User: The site on this DUF302 domain-containing protein from Sphingobium amiense mixes acidic and basic side chains with small nonpolar ones and exposed backbone. How can a minibinder satisfy them together?

Target sequence: MIFTSDLPYRELVPAFEAQLGRYDHPIGEQLVRDQATWSDAEATIGRMQGPHGMMIFFRIDLGPTASLKGQRRECTLYLIGNPLIATQIVAHDIRAGLLVPFGVQIYSDGGNAMISYNRPSSALASLGNAEIDKIGQGLDAKIETVIKAIV

Starting binder: GPLTPEQKSARRALKALAYPLEKAGYDIEELRRLVDAFTPEQLERFMELFRAYRPGDLTPIEKFFNRLLGKR

The two are predicted to dock like this:
Amino acid sequence: MIFTSDLPYRELVPAFEAQLGRYDHPIGEQLVRDQATWSDAEATIGRMQGPHGMMIFFRIDLGPTASLKGQRRECTLYLIGNPLIATQIVAHDIRAGLLVPFGVQIYSDGGNAMISYNRPSSALASLGNAEIDKIGQGLDAKIETVIKAIV
Amino acid sequence: GPLTPEQKSARRALKALAYPLEKAGYDIEELRRLVDAFTPEQLERFMELFRAYRPGDLTPIEKFFNRLLGKR
């Protein structure tokens, strides 16, 4: 999936990030150490999500390193998702832990800035599980909603 | 009159920030009226802060708007 924006790269990055929450890894680890109930964990993690139920787990600005080869490069890679959704998926098949959270890239191609990602449902379909397929289609809809909110 | 490209950019930036700003307790319609009335200097500063925005780090933008609201 590739979406072209009329925003420059330096504005598309924060616009995208503003539609997402941030997973607080220390808080997540504390929930485990404290053996929180699922109800408490759900409430705590739920407060980390953005307006569309998605959050950033990892962010890697690849542009500066790639630019060392002499040409200006603009690229940021994200891993996004929601642990409340991911726990449902892995309960059906633990192998899904390879496939969520999923990658999203923002890059510039010398002109327009773009958002690219592989559909979560396409990756998850390899597991051959109908319940996971339904959840994967829900993830597809969430990332599409995030992108539409930027335009 | 019609918005300049810079004014359009600031409106888009505010729209993108609407959720984190509402969560932080701001009235978005009040902020939109402030953004529509920005001087060129305020507009440039706001866009600098927006370009540096990261989730969980709204503080510079909050300080910017609090200063403008505190003068009203």
């Amino acid at each position: 999936m590739i979406f072209t924006s009329d925003l420059p790269y330096r504005e598309l990055v924060p616009a995208f990030e503003a539609q997402l929450g941030r997973y607080d890894h220390p808080i997540g680890e504390q929930l485990v150490r404290d053996q929180a109930t699922w109800s408490d964990a759900e409430a705590t993690i739920g407060r980390m999500q953005g307006p569309h139920g998605m959050m950033i787990f990892f962010r890697i600005d690849l542009g500066p390193t790639a630019s060392l080869k002499g040409q200006r490069r603009e690229c940021t890679l994200y891993l996004i998702g929601n642990p409340l959704i991911a726990t449902q998926i892995v309960a059906h098949d633990i192998r899904a832990g390879l496939l969520v959270p999923f990658g999203v890239q923002i890059y510039s191609d010398g002109g327009n800035a773009m958002i690219s990602y592989n559909r979560p449902s396409s990756a998850l379909a390899s597991l051959g599980n109908a319940e996971i397929d339904k959840i994967g289609q829900g993830l597809d809809a969430k990332i599409e909603t995030v992108i539409k909110a930027i335009v | 009159g019609p918005l300049t490209p810079e004014q359009k950019s600031a409106r888009r930036a505010l729209k993108a920030l609407a959720y984190p700003l509402e969560k932080a307790g701001y009235d978005i319609e009040e902020l939109r009226r402030l953004v529509d009335a920005f001087t060129p200097e305020q507009l440039e500063r706001f866009m600098e802060l927006f370009r540096a925005y990261r989730p969980g780090d709204l503080t510079p933008i909050e300080k910017f708007f609090n200063r403008l609201l505190g003068k009203r």

Model: It has to pair charges and hydrogen-bonding groups while covering the nonpolar surface between them. All structures here are computed, and each swap's effect is inferred from a modelled interface rather than measured. Every mutant is compared with the parent, the best binder so far.

User: Take p.Lys15Glu, p.Phe50Trp and p.Arg54Asn. Binder Lys15 hydrogen-bonds to the target's Val151 backbone, Phe50 rests on target Glu11, Pro14 and Ala15, and Arg54 salt-bridges target Glu17.

Model: Predicted affinity decreases, and no reliable pose emerges. Losing the salt bridge or crowding the Phe50 patch could be responsible.

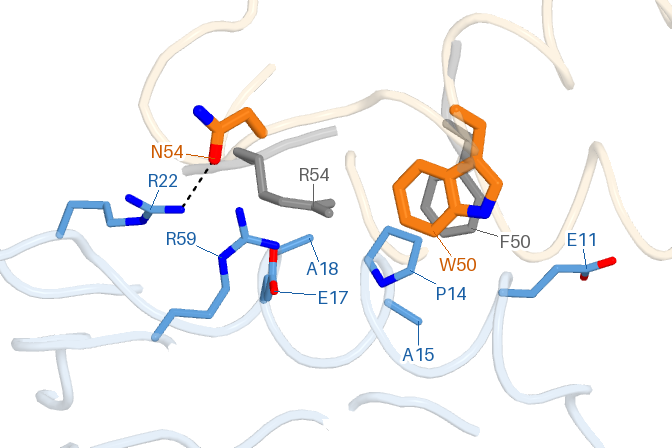
Binder p.Phe50Trp and p.Arg54Asn near target Glu11, Pro14, Ala15 and Glu17, with old side chains gray, new ones orange and target residues blue. Only one of the repeated predictions is pictured each time, with dashes for its possible hydrogen bonds; the text counts only contacts that most of the models share.

User: What about p.Leu17Trp, p.Lys23Tyr and p.Phe50Val? Binder Leu17 grazes target Ala18, Lys23 bonds to the target's Arg47 backbone, and Phe50 covers the patch around target Pro14.

Model: These are predicted to weaken binding, leaving the placement uncertain. Valine may be too short to replace the ring, though all three swaps are suspects.

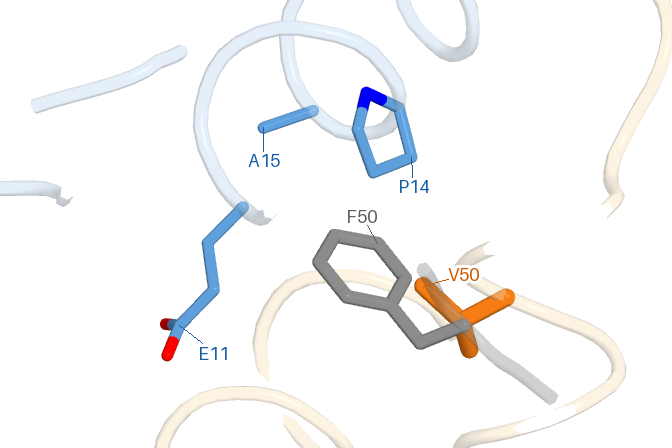
Binder p.Phe50Val beside target Glu11, Pro14 and Ala15.

User: And p.Arg12Lys, p.Tyr19Trp and p.Pro20Asn? Binder Arg12 pairs with target Asp6 and leans on Leu7, Tyr19 lies against target Gly50 and Pro51, and Pro20 skims target Ala18.

Model: Predicted affinity increases, making this the parent. Lys12 keeps the salt bridge without the Leu7 packing, and binder Lys23 loses its hydrogen bond. However, Trp19 offers the same target residues a broader ring, and Asn20 hydrogen-bonds to the target's Ala18 backbone, as proline cannot. Either may contribute.

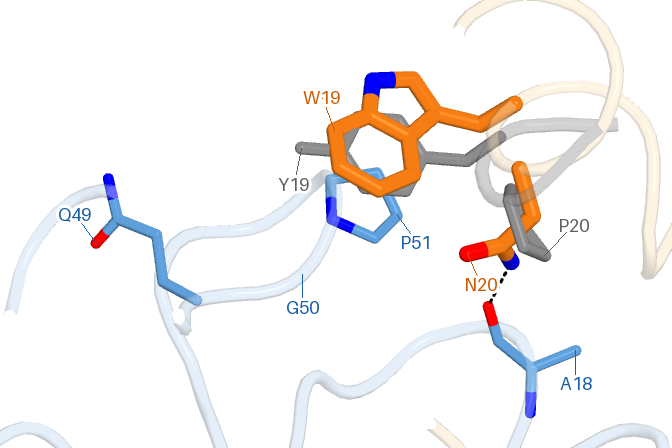
Binder p.Tyr19Trp and p.Pro20Asn near target Ala18, Gly50 and Pro51.

User: Next are p.Lys12Arg, p.Tyr26Phe and p.Pro55Ala. Binder Lys12 pairs with target Asp6, Tyr26 has no stable contact, and Pro55 sits on target Glu17 while its backbone bonds to target Arg22.

Model: Computed binding goes down sharply, with no dependable pose. Alanine might loosen the loop that proline stiffens, but the cause is unclear.

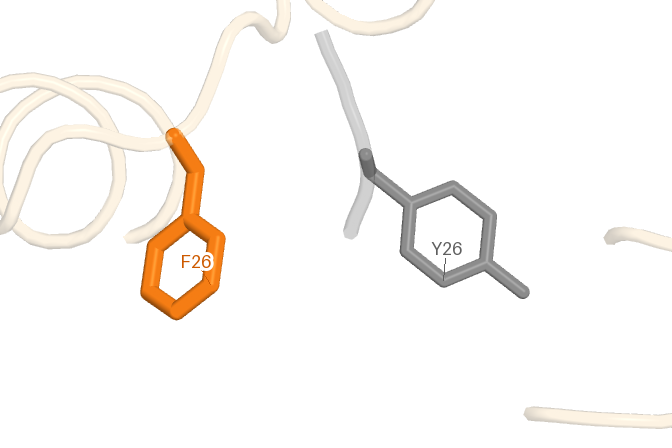
Binder p.Tyr26Phe overlaid on the parent's pose, with no target residue nearby.

User: How do p.Ser9Lys, p.Leu17Arg and p.Phe50Leu fare? Binder Ser9 hydrogen-bonds to target Glu11, Leu17 brushes target Ala18, and Phe50 covers the target's Pro14 patch.

Model: They bring a large predicted loss and no settled pose. Leucine stays nonpolar but lacks a flat face, and the added charges may also interfere.

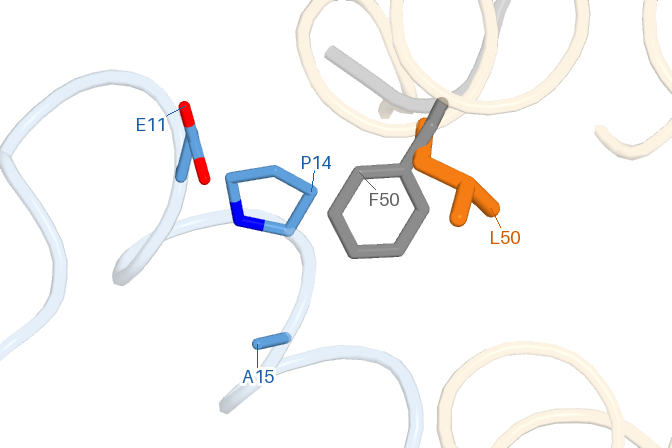
Binder p.Phe50Leu beside target Glu11, Pro14 and Ala15.

User: Consider p.Lys12Tyr, p.Trp19Tyr and p.Phe50Pro, where the old residues meet target Asp6, Pro51 and Pro14, respectively.

Model: The set is predicted to be very damaging, and the docking becomes unreliable. Tyrosine cannot form the salt bridge, and proline probably distorts the binder's third helix.

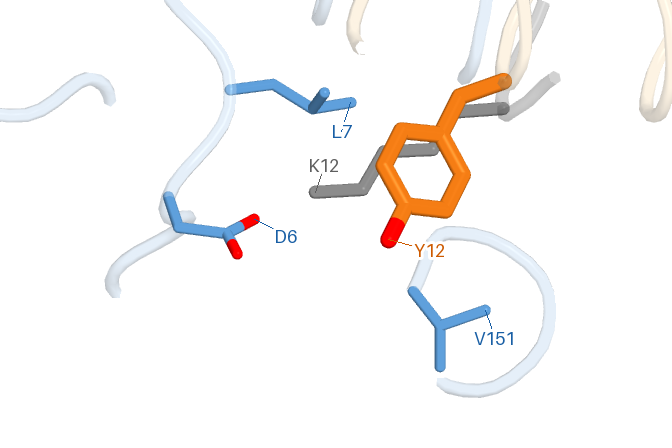
Binder p.Lys12Tyr overlaid on the parent's pose near target Asp6 and Leu7.

User: What of p.Ala16Lys, p.Leu17His and p.Arg54Val? Binder Ala16 nestles against target Ala15 with a backbone bond to Gln19, Leu17 grazes target Ala18, and Arg54 touches target Glu17 and Arg59.

Model: Predicted affinity decreases steeply, with no trustworthy pose. Lysine may not fit alanine's space, and valine cannot pair with the target's glutamate.

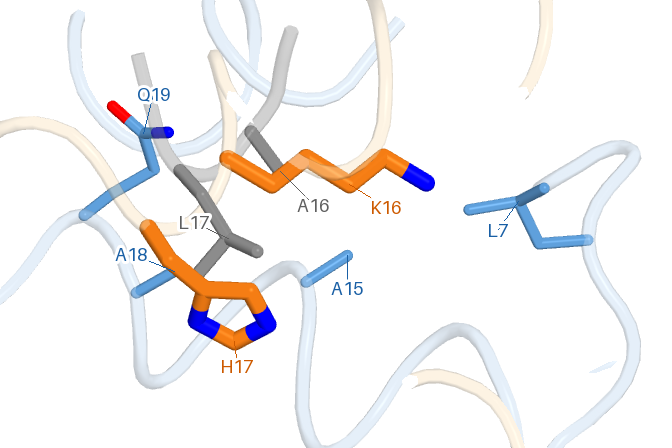
Binder p.Ala16Lys and p.Leu17His near target Ala15, Ala18 and Gln19.

User: Then p.Trp19Tyr, p.Phe50Ser and p.Arg54Glu? The binder's rings cover target Pro51 and Pro14, while Arg54 lies between target Glu17 and Arg59.

Model: These are predicted to weaken binding greatly, and the pose is unresolved. Glutamate could suit target Arg59 but would probably repel Glu17, while serine covers little nonpolar surface.

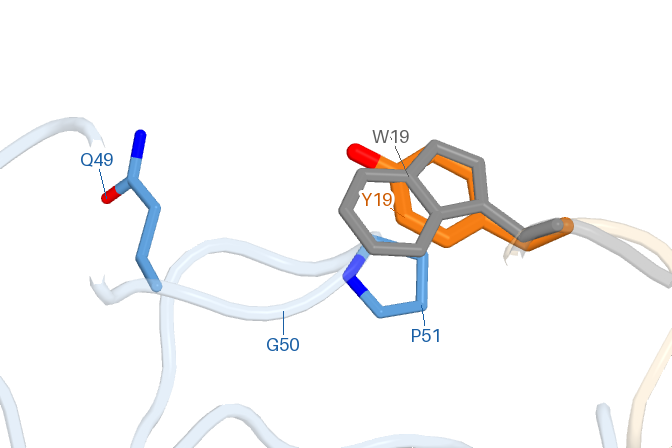
Binder p.Trp19Tyr beside target Gln49, Gly50 and Pro51.

User: Suppose the swaps are p.Lys15Leu, p.Phe50Met and p.Arg54Tyr. Binder Lys15 now just reaches target Val151, Phe50 covers target Pro14, and Arg54 pairs with target Glu17.

Model: Computed binding goes far down, without a credible pose. Nonpolar bulk may not make up for the original ring and charges.

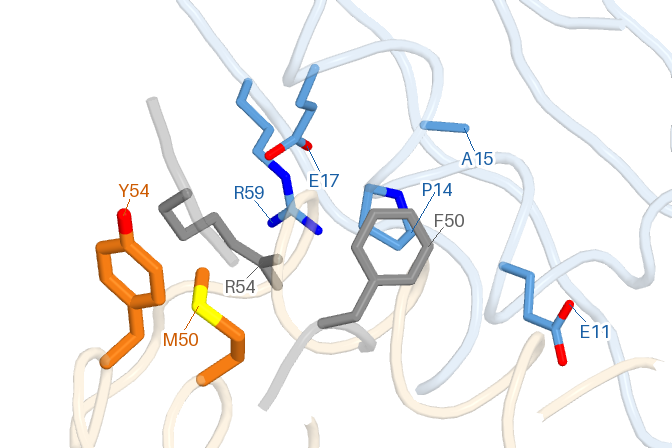
Binder p.Arg54Tyr and p.Phe50Met overlaid on the parent's pose near target Pro14, Glu17 and Arg59.

User: What about just p.Lys12Arg and p.Pro55Ala, changing the binder's contacts with target Asp6 and with target Glu17 and Arg22?

Model: The predicted loss is large, and the placement is doubtful. The earlier loss with this pair therefore did not require p.Tyr26Phe.

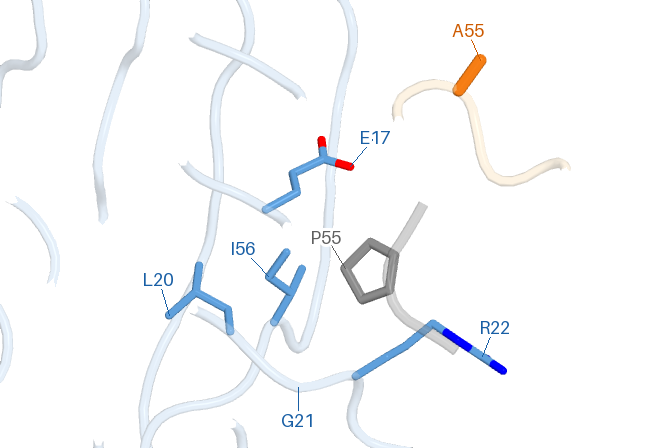
Binder p.Pro55Ala overlaid on the parent's pose near target Glu17 and Arg22.

User: And p.Lys12Arg, p.Tyr53Phe and p.Pro55Gly? Binder Lys12 pairs with target Asp6, Tyr53 rests on target Pro14 and Ala18, and Pro55 meets target Glu17 and Arg22.

Model: Predicted affinity decreases markedly, with no firm pose. Glycine may leave the loop too flexible, though its effect is not isolated.

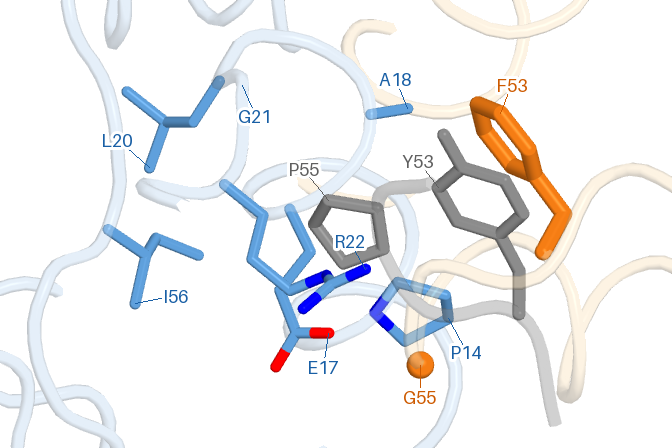
Binder p.Pro55Gly and p.Tyr53Phe overlaid on the parent's pose near target Pro14, Glu17, Ala18 and Arg22.

User: Take p.Lys15Arg, p.Trp19Ala and p.Met47Phe. Binder Lys15 skims target Val151, Trp19 covers target Gly50 and Pro51, and Met47 leans on target Glu11.

Model: This mutant is predicted to be highly damaging and has no convincing placement. Removing the tryptophan ring plausibly leaves that target loop uncovered.

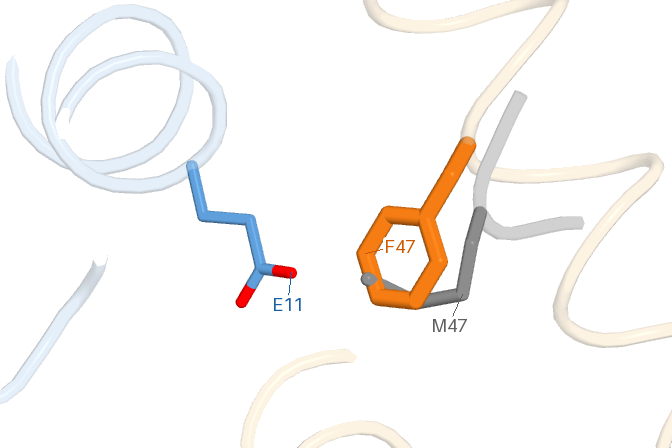
Binder p.Met47Phe overlaid on the parent's pose beside target Glu11.

User: How about p.Lys12Met, p.Ala16Leu and p.Pro55Ala? The old residues meet target Asp6, target Ala15 and Gln19, and target Glu17 and Arg22, respectively.

Model: Computed binding goes down substantially, and no clear pose appears. Methionine gives up the charge, and leucine may hold the helices apart.

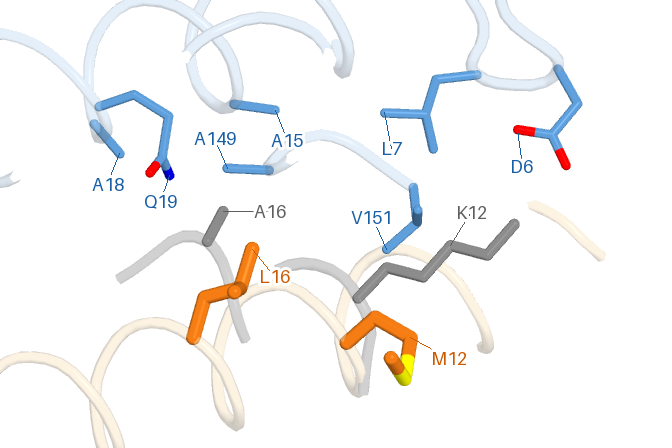
Binder p.Ala16Leu and p.Lys12Met overlaid on the parent's pose near target Asp6, Leu7, Ala15 and Gln19.

User: Now p.Lys12Arg, p.Arg32Gln and p.Pro55Ala. Binder Lys12 pairs with target Asp6, Pro55 meets target Glu17 and Arg22, and Arg32, in the second helix, has no lasting contact.

Model: This is a large predicted gain and becomes the parent. Arg12 keeps the salt bridge and regains target Leu7. Ala55 rests on target Glu17, and its backbone now bonds there instead of to Arg22. Binder Tyr53 gains packing against target Glu17, and Arg54 against Val13 and Glu17, while binder Ser9 and Met47 release target Glu11.

Only p.Arg32Gln separates this from the double mutant, so it matters in this background. Yet Gln32 makes no steady target contact, so the contacts do not explain why.

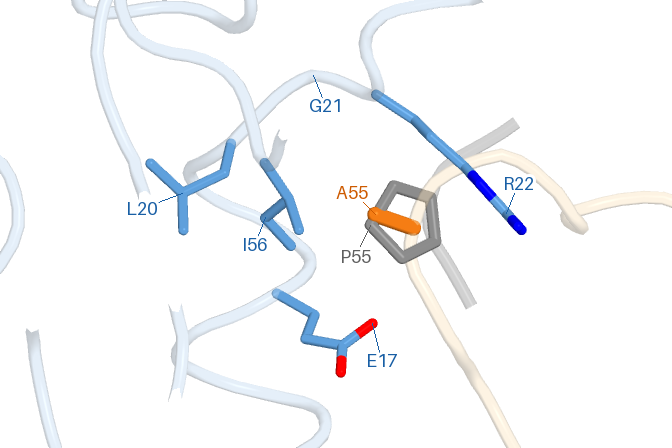
Binder p.Pro55Ala near target Glu17, Gly21 and Arg22.

User: What follows from p.Tyr26Phe and p.Ala52Asn? Neither old residue consistently touches the target.

Model: The pair is predicted to be advantageous and is carried forward. Neither new residue makes a stable contact, so any benefit is presumably indirect.

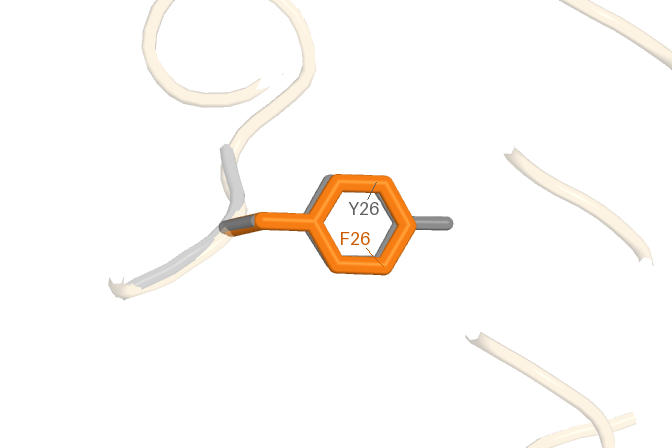
Binder p.Tyr26Phe, with no target residue close enough to show.

User: And p.Arg12Gln, p.Lys15Arg and p.Arg54Trp? Binder Arg12 holds target Asp6 and Leu7, Lys15 now lacks a steady partner, and Arg54 pairs with target Glu17 while touching Val13 and Arg59.

Model: Predicted affinity decreases greatly. Gln12 only brushes target Leu7, Arg15 finds no partner, and Trp54 retains just target Arg59. Binder Lys23 also loses the bond to target Arg47 that it has in this parent. The missing salt bridges are the likeliest cause.

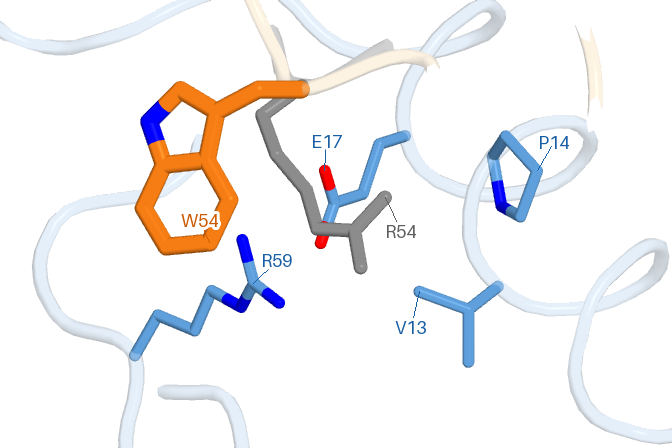
Binder p.Arg54Trp near target Val13, Glu17 and Arg59.

User: What about p.Asn20Asp and p.Gly56Ala? Binder Asn20 bonds to the target's Ala18 backbone, and Gly56 grazes target Arg22.

Model: They are predicted to weaken binding severely, leaving no reliable pose. Aspartate cannot donate a side-chain hydrogen bond to a backbone carbonyl, and alanine may strain the loop.

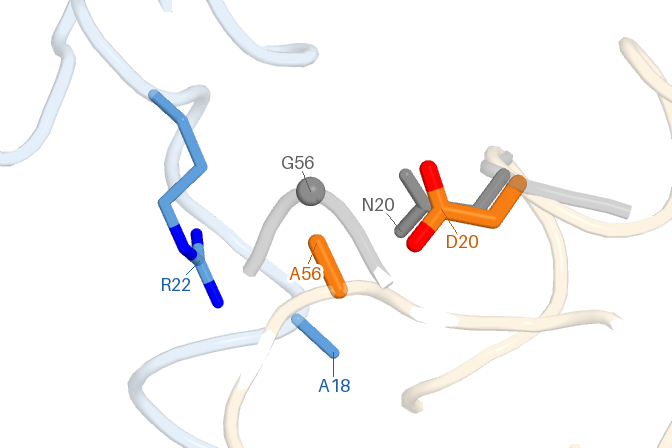
Binder p.Asn20Asp and p.Gly56Ala near target Ala18 and Arg22.

User: Which design comes out best?

Model: The parent that adds p.Tyr26Phe and p.Ala52Asn does, with a confidently modelled interface and a large predicted gain over the start. It also carries p.Tyr19Trp, p.Pro20Asn, p.Arg32Gln and p.Pro55Ala, with Arg12 restored.

Final binder: GPLTPEQKSARRALKALAWNLEKAGFDIEELQRLVDAFTPEQLERFMELFRNYRAGDLTPIEKFFNRLLGKR

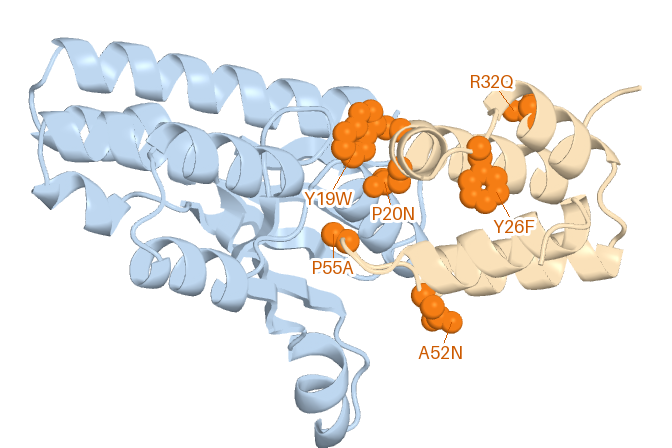
The final complex, with the target pale blue, the binder pale orange and side chains that differ from the start as orange spheres.

User: So what does this target want from a binder?

Model: The predictions favor positive side chains at binder positions 12 and 54, ideally arginines, facing target Asp6 and Glu17. They favor rings over the target's prolines: Trp19 on Pro51, and Phe50 and Tyr53 around Pro14. A small Ala16 fits against target Ala15, Asn20 and Lys23 bond to target backbone, and Arg51 pairs with target Glu11. Ala55 suits the loop in the presence of Gln32.

They disfavor removing the charge at 12 or 54, replacing Phe50, enlarging Ala16, shrinking Trp19 or putting an acid at 20. Since swaps always come in groups, these preferences for individual positions remain inferences.